The surface that this binder covers is built mostly from loops, with exposed aromatic side chains and backbone groups free to hydrogen-bond, together with a short helix near the C-terminus. It belongs to the anaerobic ribonucleoside-triphosphate reductase-activating protein.

Target sequence: MTWNTPKPGEWKSEELSQGRIIDYKAFNFVDGEGVRNSLYVAGCMFHCEGCYNVATWSFNAGIPYTAELEKQIMEDLAQPYVQGLTLLGGEPFLNTGILLPLVKRIRKELPEKDIWSWTGYTWEEMMLETPDKLELLSLIDILVDGRYDRTKRNLMLQFRGSSNQRIIDVQKSLESGQVVIWDRLNDGQESYEQVKRE

Starting minibinder, 79 residues: SKIKRDAIELADKFIEQAFEGKDEGDMLRAQDEASALIQKVDTAEESMEAVAAVLKKYGISTADYAMRNLLEGLRYLYQ

Predicted starting complex, target first:
Amino acid sequence: MTWNTPKPGEWKSEELSQGRIIDYKAFNFVDGEGVRNSLYVAGCMFHCEGCYNVATWSFNAGIPYTAELEKQIMEDLAQPYVQGLTLLGGEPFLNTGILLPLVKRIRKELPEKDIWSWTGYTWEEMMLETPDKLELLSLIDILVDGRYDRTKRNLMLQFRGSSNQRIIDVQKSLESGQVVIWDRLNDGQESYEQVKRE
Amino acid sequence: SKIKRDAIELADKFIEQAFEGKDEGDMLRAQDEASALIQKVDTAEESMEAVAAVLKKYGISTADYAMRNLLEGLRYLYQ
């Protein structure tokens, strides 16, 4: 068994989430485009074979998400060299109680910052999900979808570990009614030397 | 200056991430060496070259996209 697969709406954030986070990194250079802040939520139901961080599976792991942590996140995100916030951990879409208020605050106070999120759901599965997940999705710029599949592992891929996962431009996909792949994806073809010359 | 202080902080954070799982003493020396070089330069590209040179000295490799992300951050600072 490579992972757990939910029926539409089967896993409800309001029933599963304990409002906890595994970690927060005030900087990250590897989890999306630009310098990012990264928030790792606690809890995941997918339990993919070969998961990089089994410790994130428990909804009771980590520490409580607090107003003090949110203040720190907002201050760090406001720094001019930070492009945006990345949502990770266990499964961000099973912690909408934390993430939806936070993302709404960011859109109000720091609208120029982008938001990336990973999810074990596919886009197609997400379209059949509960209103809270769909609302959170509507506020995301980039979604890296799909479960980690060890049999499709590829070290040349940017921002994902297996070729079944996609990097989706959320706003363009919602507008067009079909999946639109992020247009700056460059799975190892662009080098640092090429970027430096620009 | 504030620009150089912020550039050094960003470089320190990048080096810390690049050294994850590696010798902490080497990481601290790399941060000090990169900071000294950054104090002597005036552009994002020069600051990036300083970090790249220090990582190479310590045999630390990083993904090209991570280096690009650092350069983009430095470019915001030096504008």

Helices 1 and 4 of the binder meet the target's F27–V35 loop and its Y81, while helices 3 and 4 meet the target helix carrying Y192, V195 and K196. All structures and outcomes here are computed rather than measured, and real binding may differ. Each trial edits the best design so far, called the baseline, and is compared with it.

Trial 1 introduces L71→M into binder helix 4 and is predicted to leave affinity about unchanged. Methionine lies against the target's V195 and K196 just as leucine does, so one medium-sized nonpolar side chain seems to stand in for the other. The baseline keeps L71.

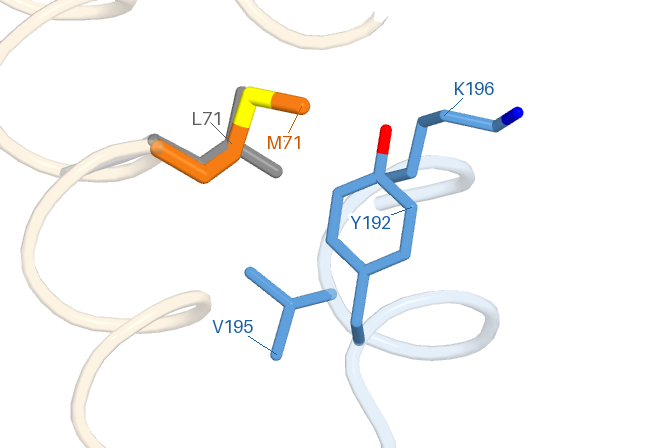
L71→M beside target Y192, V195 and K196, with the old side chain gray, the new one orange and target residues blue. Each close-up shows one of several predicted models, with close polar atoms joined by dashes; the discussion ignores those that don't recur across predictions.

Trial 2 combines M48→A in helix 3 with L77→I in helix 4, and relative to the baseline it is expected to bind better. The smaller alanine still touches target Y192, and isoleucine keeps leucine's contact with target Y81. Elsewhere, binder E45 reaches target K196 and binder R68 hydrogen-bonds to the backbone of target E190, although binder E49 comes near the similarly charged target E193. Trimming the methionine may let the target's helix settle closer, but neither edit is tested alone. Both are carried forward.

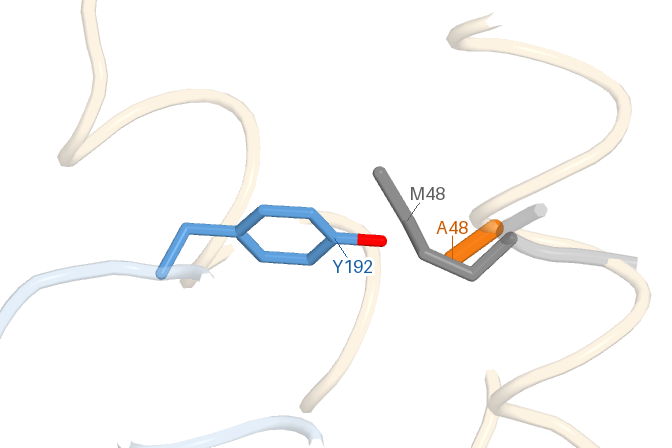
M48→A beside target Y192.

In trial 3, the affinity of the variant with L10→E and N69→D is estimated to be far lower than the baseline's. No reliable bound arrangement emerges, so only the old contacts can guide us. Binder L10 sits among target F29, V35 and Y81, and binder N69 hydrogen-bonds to the target backbone at F29, G32 and G34. Glutamate would bring charge into a nonpolar patch, while aspartate lacks asparagine's hydrogen-bond donor. Either could explain the loss, and neither is kept.

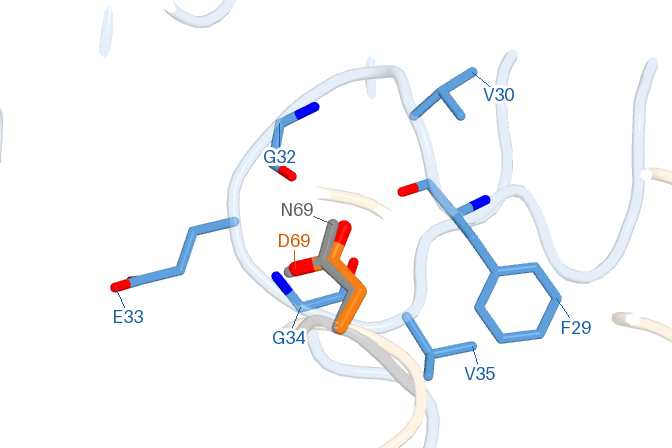
N69→D, laid onto the earlier design's pose, with target F29, V30 and G32 through V35.

Trial 4 checks L71→Q computationally, and it looks like a wash. The baseline's leucine touches target Y192, V195 and K196, whereas the polar glutamine finds no lasting partner, and binder helix 3 loses contacts with Y192 and K196. These losses do not explain the even outcome, which suggests that leucine is not essential here. The baseline stands.

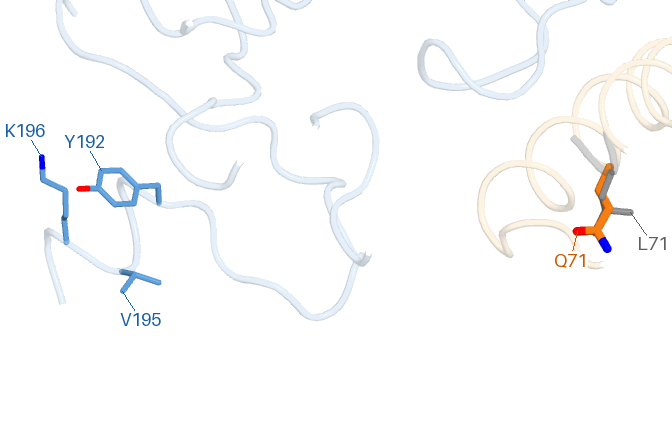
L71→Q beside target Y192, V195 and K196.

Trial 5 applies E49→W to helix 3, which is predicted to disfavor binding. Despite its closeness to target E193, the glutamate makes a salt bridge with target K196 and a hydrogen bond to target Y192. Tryptophan merely rests against K196, and the binder's E45 and A48 lose their contacts too. The lost polar interactions probably outweigh some new packing by helix 4, and E49 stays.

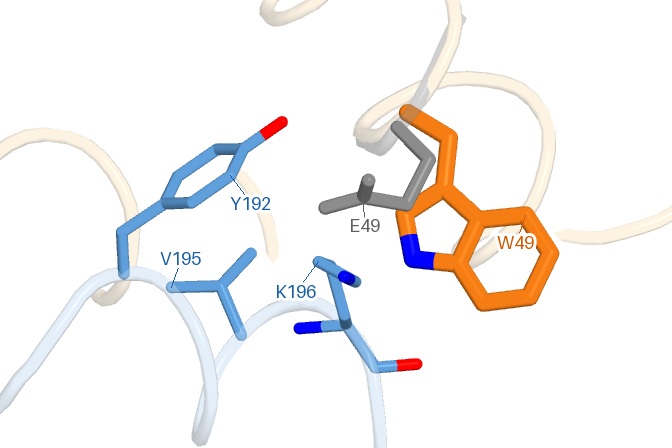
E49→W beside target Y192, V195 and K196.

Trial 6 introduces L71→A and E72→L together, which sharply decreases the modelled affinity. The variant cannot be placed on the target with confidence. Alanine would give up most of leucine's reach toward the target helix, and the new leucine would put a nonpolar group near the charged target E33. The tolerance of glutamine at binder position 71 casts some suspicion on E72→L, but alanine is much smaller, so the cause remains open. Both edits are dropped.

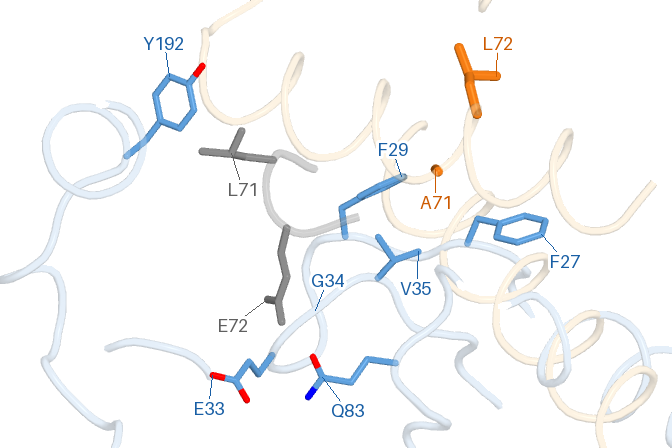
L71→A and E72→L, laid onto the earlier design's pose, with target residues including E33, Q83 and Y192.

Trial 7 pairs L10→I with L70→Y and is expected to bind about as well as the baseline. Isoleucine keeps the contacts with target F29, V35 and Y81, and tyrosine takes over leucine's contact with F29. Binder R68 loses its backbone hydrogen bond to target E190 and approaches the positive target R184. The patch around F29 appears to accept different hydrophobic shapes, but the baseline does not change.

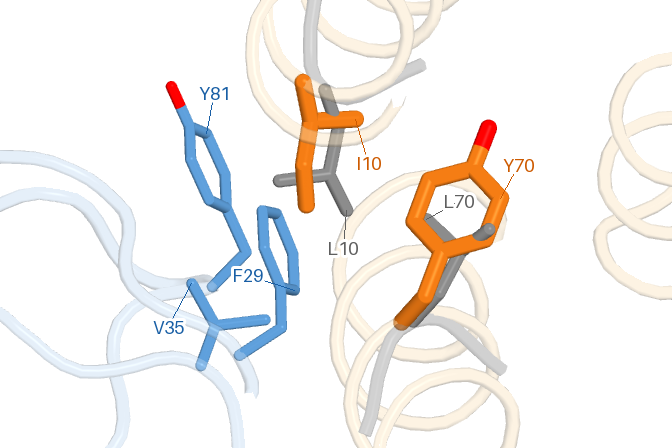
L10→I and L70→Y with target F29, V35 and Y81.

In trial 8, the Y76→V variant's affinity is estimated to be higher than the baseline's. Tyrosine at this helix 4 position touches only target Y81, whereas valine meets both P80 and Y81. Binder E9 also gains contact with target F27, while binder N69 loses its packing against target F29. A compact, branched side chain plausibly fits the P80–Y81 loop more closely than a long aromatic one. V76 joins the baseline.

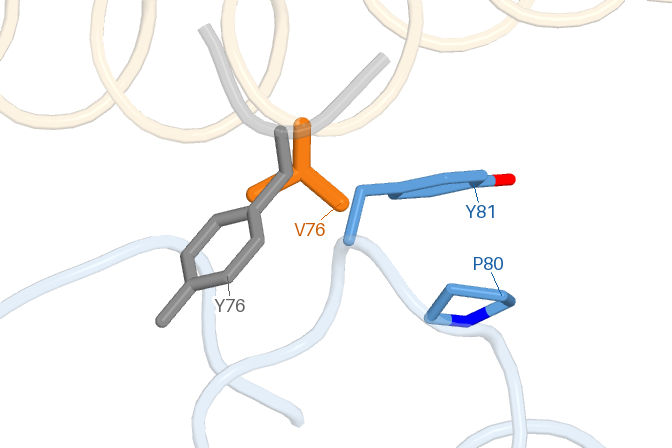
Y76→V beside target P80 and Y81.

Trial 9 checks F14→Y in helix 1, and the computed result is roughly a tie. Either ring lies against target F29, and the added hydroxyl finds no hydrogen-bond partner on the target. Binder E9 and R68 lose some contacts at little apparent cost. F14 is retained.

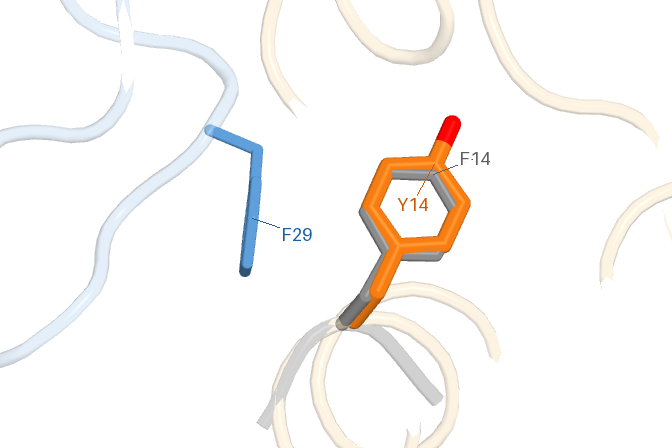
F14→Y beside target F29.

Trial 10 applies E9→R, also in helix 1, and is predicted to be neutral for binding. Arginine keeps the contact with target F27 and adds a hydrogen bond to target Y81. An exposed hydrogen bond competes with water, which may be why it brings no clear gain. The baseline keeps E9.

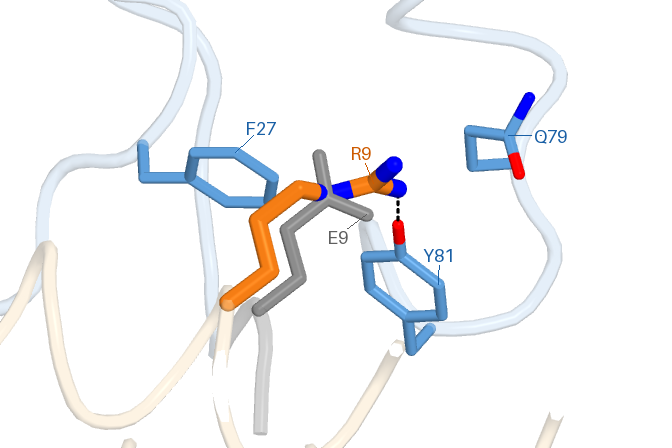
E9→R with target F27, Q79 and Y81.

Trial 11 introduces E72→K into helix 4, which increases the predicted affinity. The glutamate only grazes target V195. Lysine forms a salt bridge with target E33 and a hydrogen bond to target Q83, and binder R68 gains a hydrogen bond to target Q158. Pairing with the acidic loop residue seems to be worth more than the cost of approaching the positive target R184. K72 is carried forward.

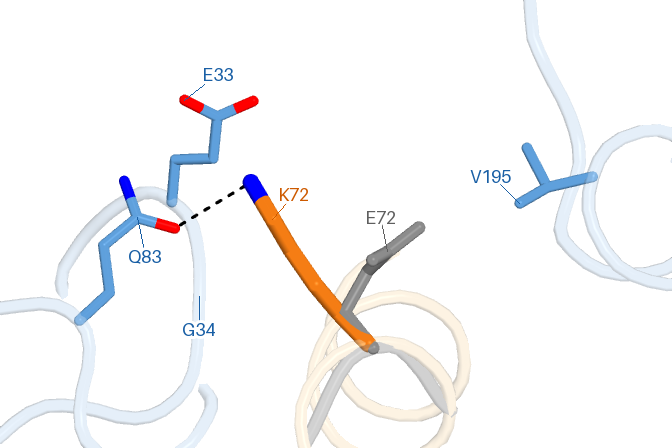
E72→K with target E33, G34, Q83 and V195.

Trial 12 makes D6→W in helix 1, and relative to the baseline it is expected to bind worse. Aspartate touches target Y81, and tryptophan spreads over P80 as well, but the hydrogen bond from binder R68 to target Q158 disappears. The bulky ring may shift the binder, although the local contacts do not explain the decline. D6 stays.

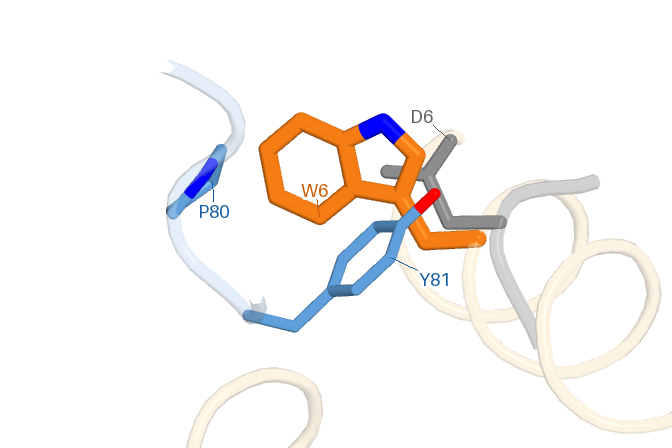
D6→W beside target P80 and Y81.

In trial 13, the E45→V variant's affinity is estimated to be close to the baseline's. Both side chains lean on target K196 from helix 3. Unlike binder E49, this glutamate makes no salt bridge with the lysine, which may be why its charge is dispensable. The edit is not adopted.

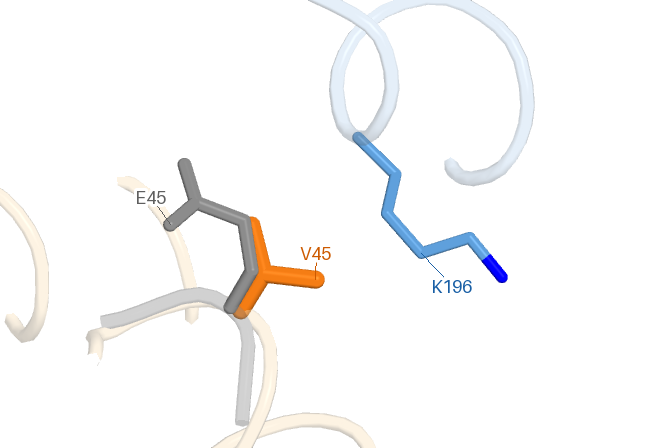
E45→V beside target K196.

Trial 14 checks G73→F with I77→L, and the prediction is a large downgrade, with no dependable bound structure. In the baseline, binder G73 just brushes target V35 and Y81, and binder I77 rests on Y81. Leucine at position 77 is already accommodated in the starting design, so the likelier cause is a phenyl ring crowding the place where helix 4 passes close to the target. Neither edit is kept.

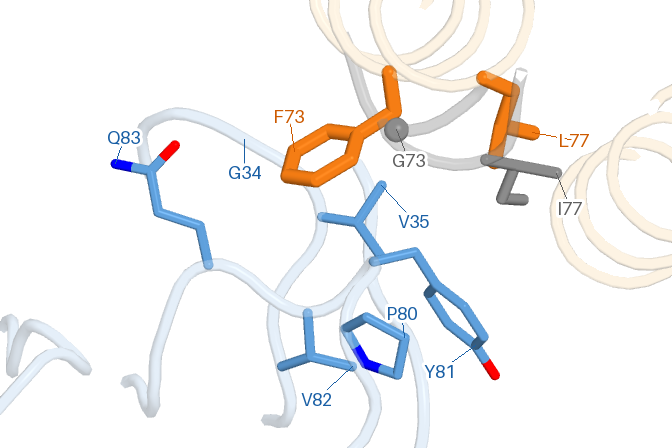
G73→F and I77→L with target G34, V35 and P80 through Q83.

Trial 15 applies N69→L and V76→T, which together strongly disfavor modelled binding and leave the binder's placement uncertain. Leucine cannot make asparagine's hydrogen bonds to the target backbone, and threonine, though shaped like valine, would bring a hydroxyl toward target P80 and Y81. Both variants that replace N69 fare very badly, which points to the asparagine, but each carries a second edit. The baseline is unchanged.

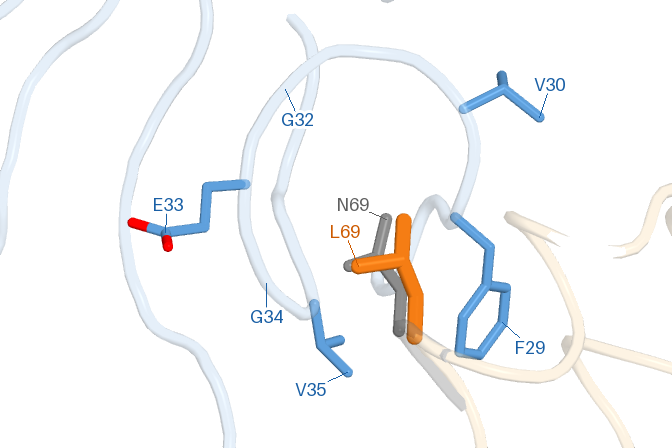
N69→L with target F29, V30 and G32 through V35.

The best design overall is that of trial 11, carrying M48→A, E72→K, Y76→V and L77→I. It is predicted to bind far better than the start, with a confidently modelled interface.

Final sequence: SKIKRDAIELADKFIEQAFEGKDEGDMLRAQDEASALIQKVDTAEESAEAVAAVLKKYGISTADYAMRNLLKGLRVIYQ

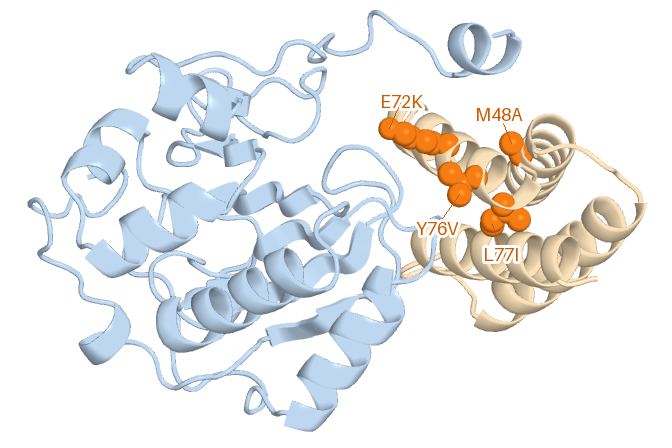
The final complex, with the target pale blue, the binder pale orange and side chains that differ from the start as orange spheres.

The predictions favor a binder that surrounds target F29 with hydrophobic side chains at positions 10, 14, 66 and 70, with some freedom of shape at 10, 14 and 70. The amides of binder Q17 and N69 hydrogen-bond to the same loop's backbone, and lysine at 72 suits target E33 and Q83. Against target P80 and Y81, the preferred design has compact, branched residues at 76 and 77, with glycine at 73. Against the target's C-terminal helix, it has alanine at 48, favored jointly with I77, and glutamate at 49 to pair with K196. Binder positions 9, 45 and 71 tolerate the single edits tried. The predictions argue against tryptophan at 6 or 49 and, on the less certain evidence of paired edits, against charge at 10, bulk at 73, replacing N69, or combining alanine at 71 with leucine at 72.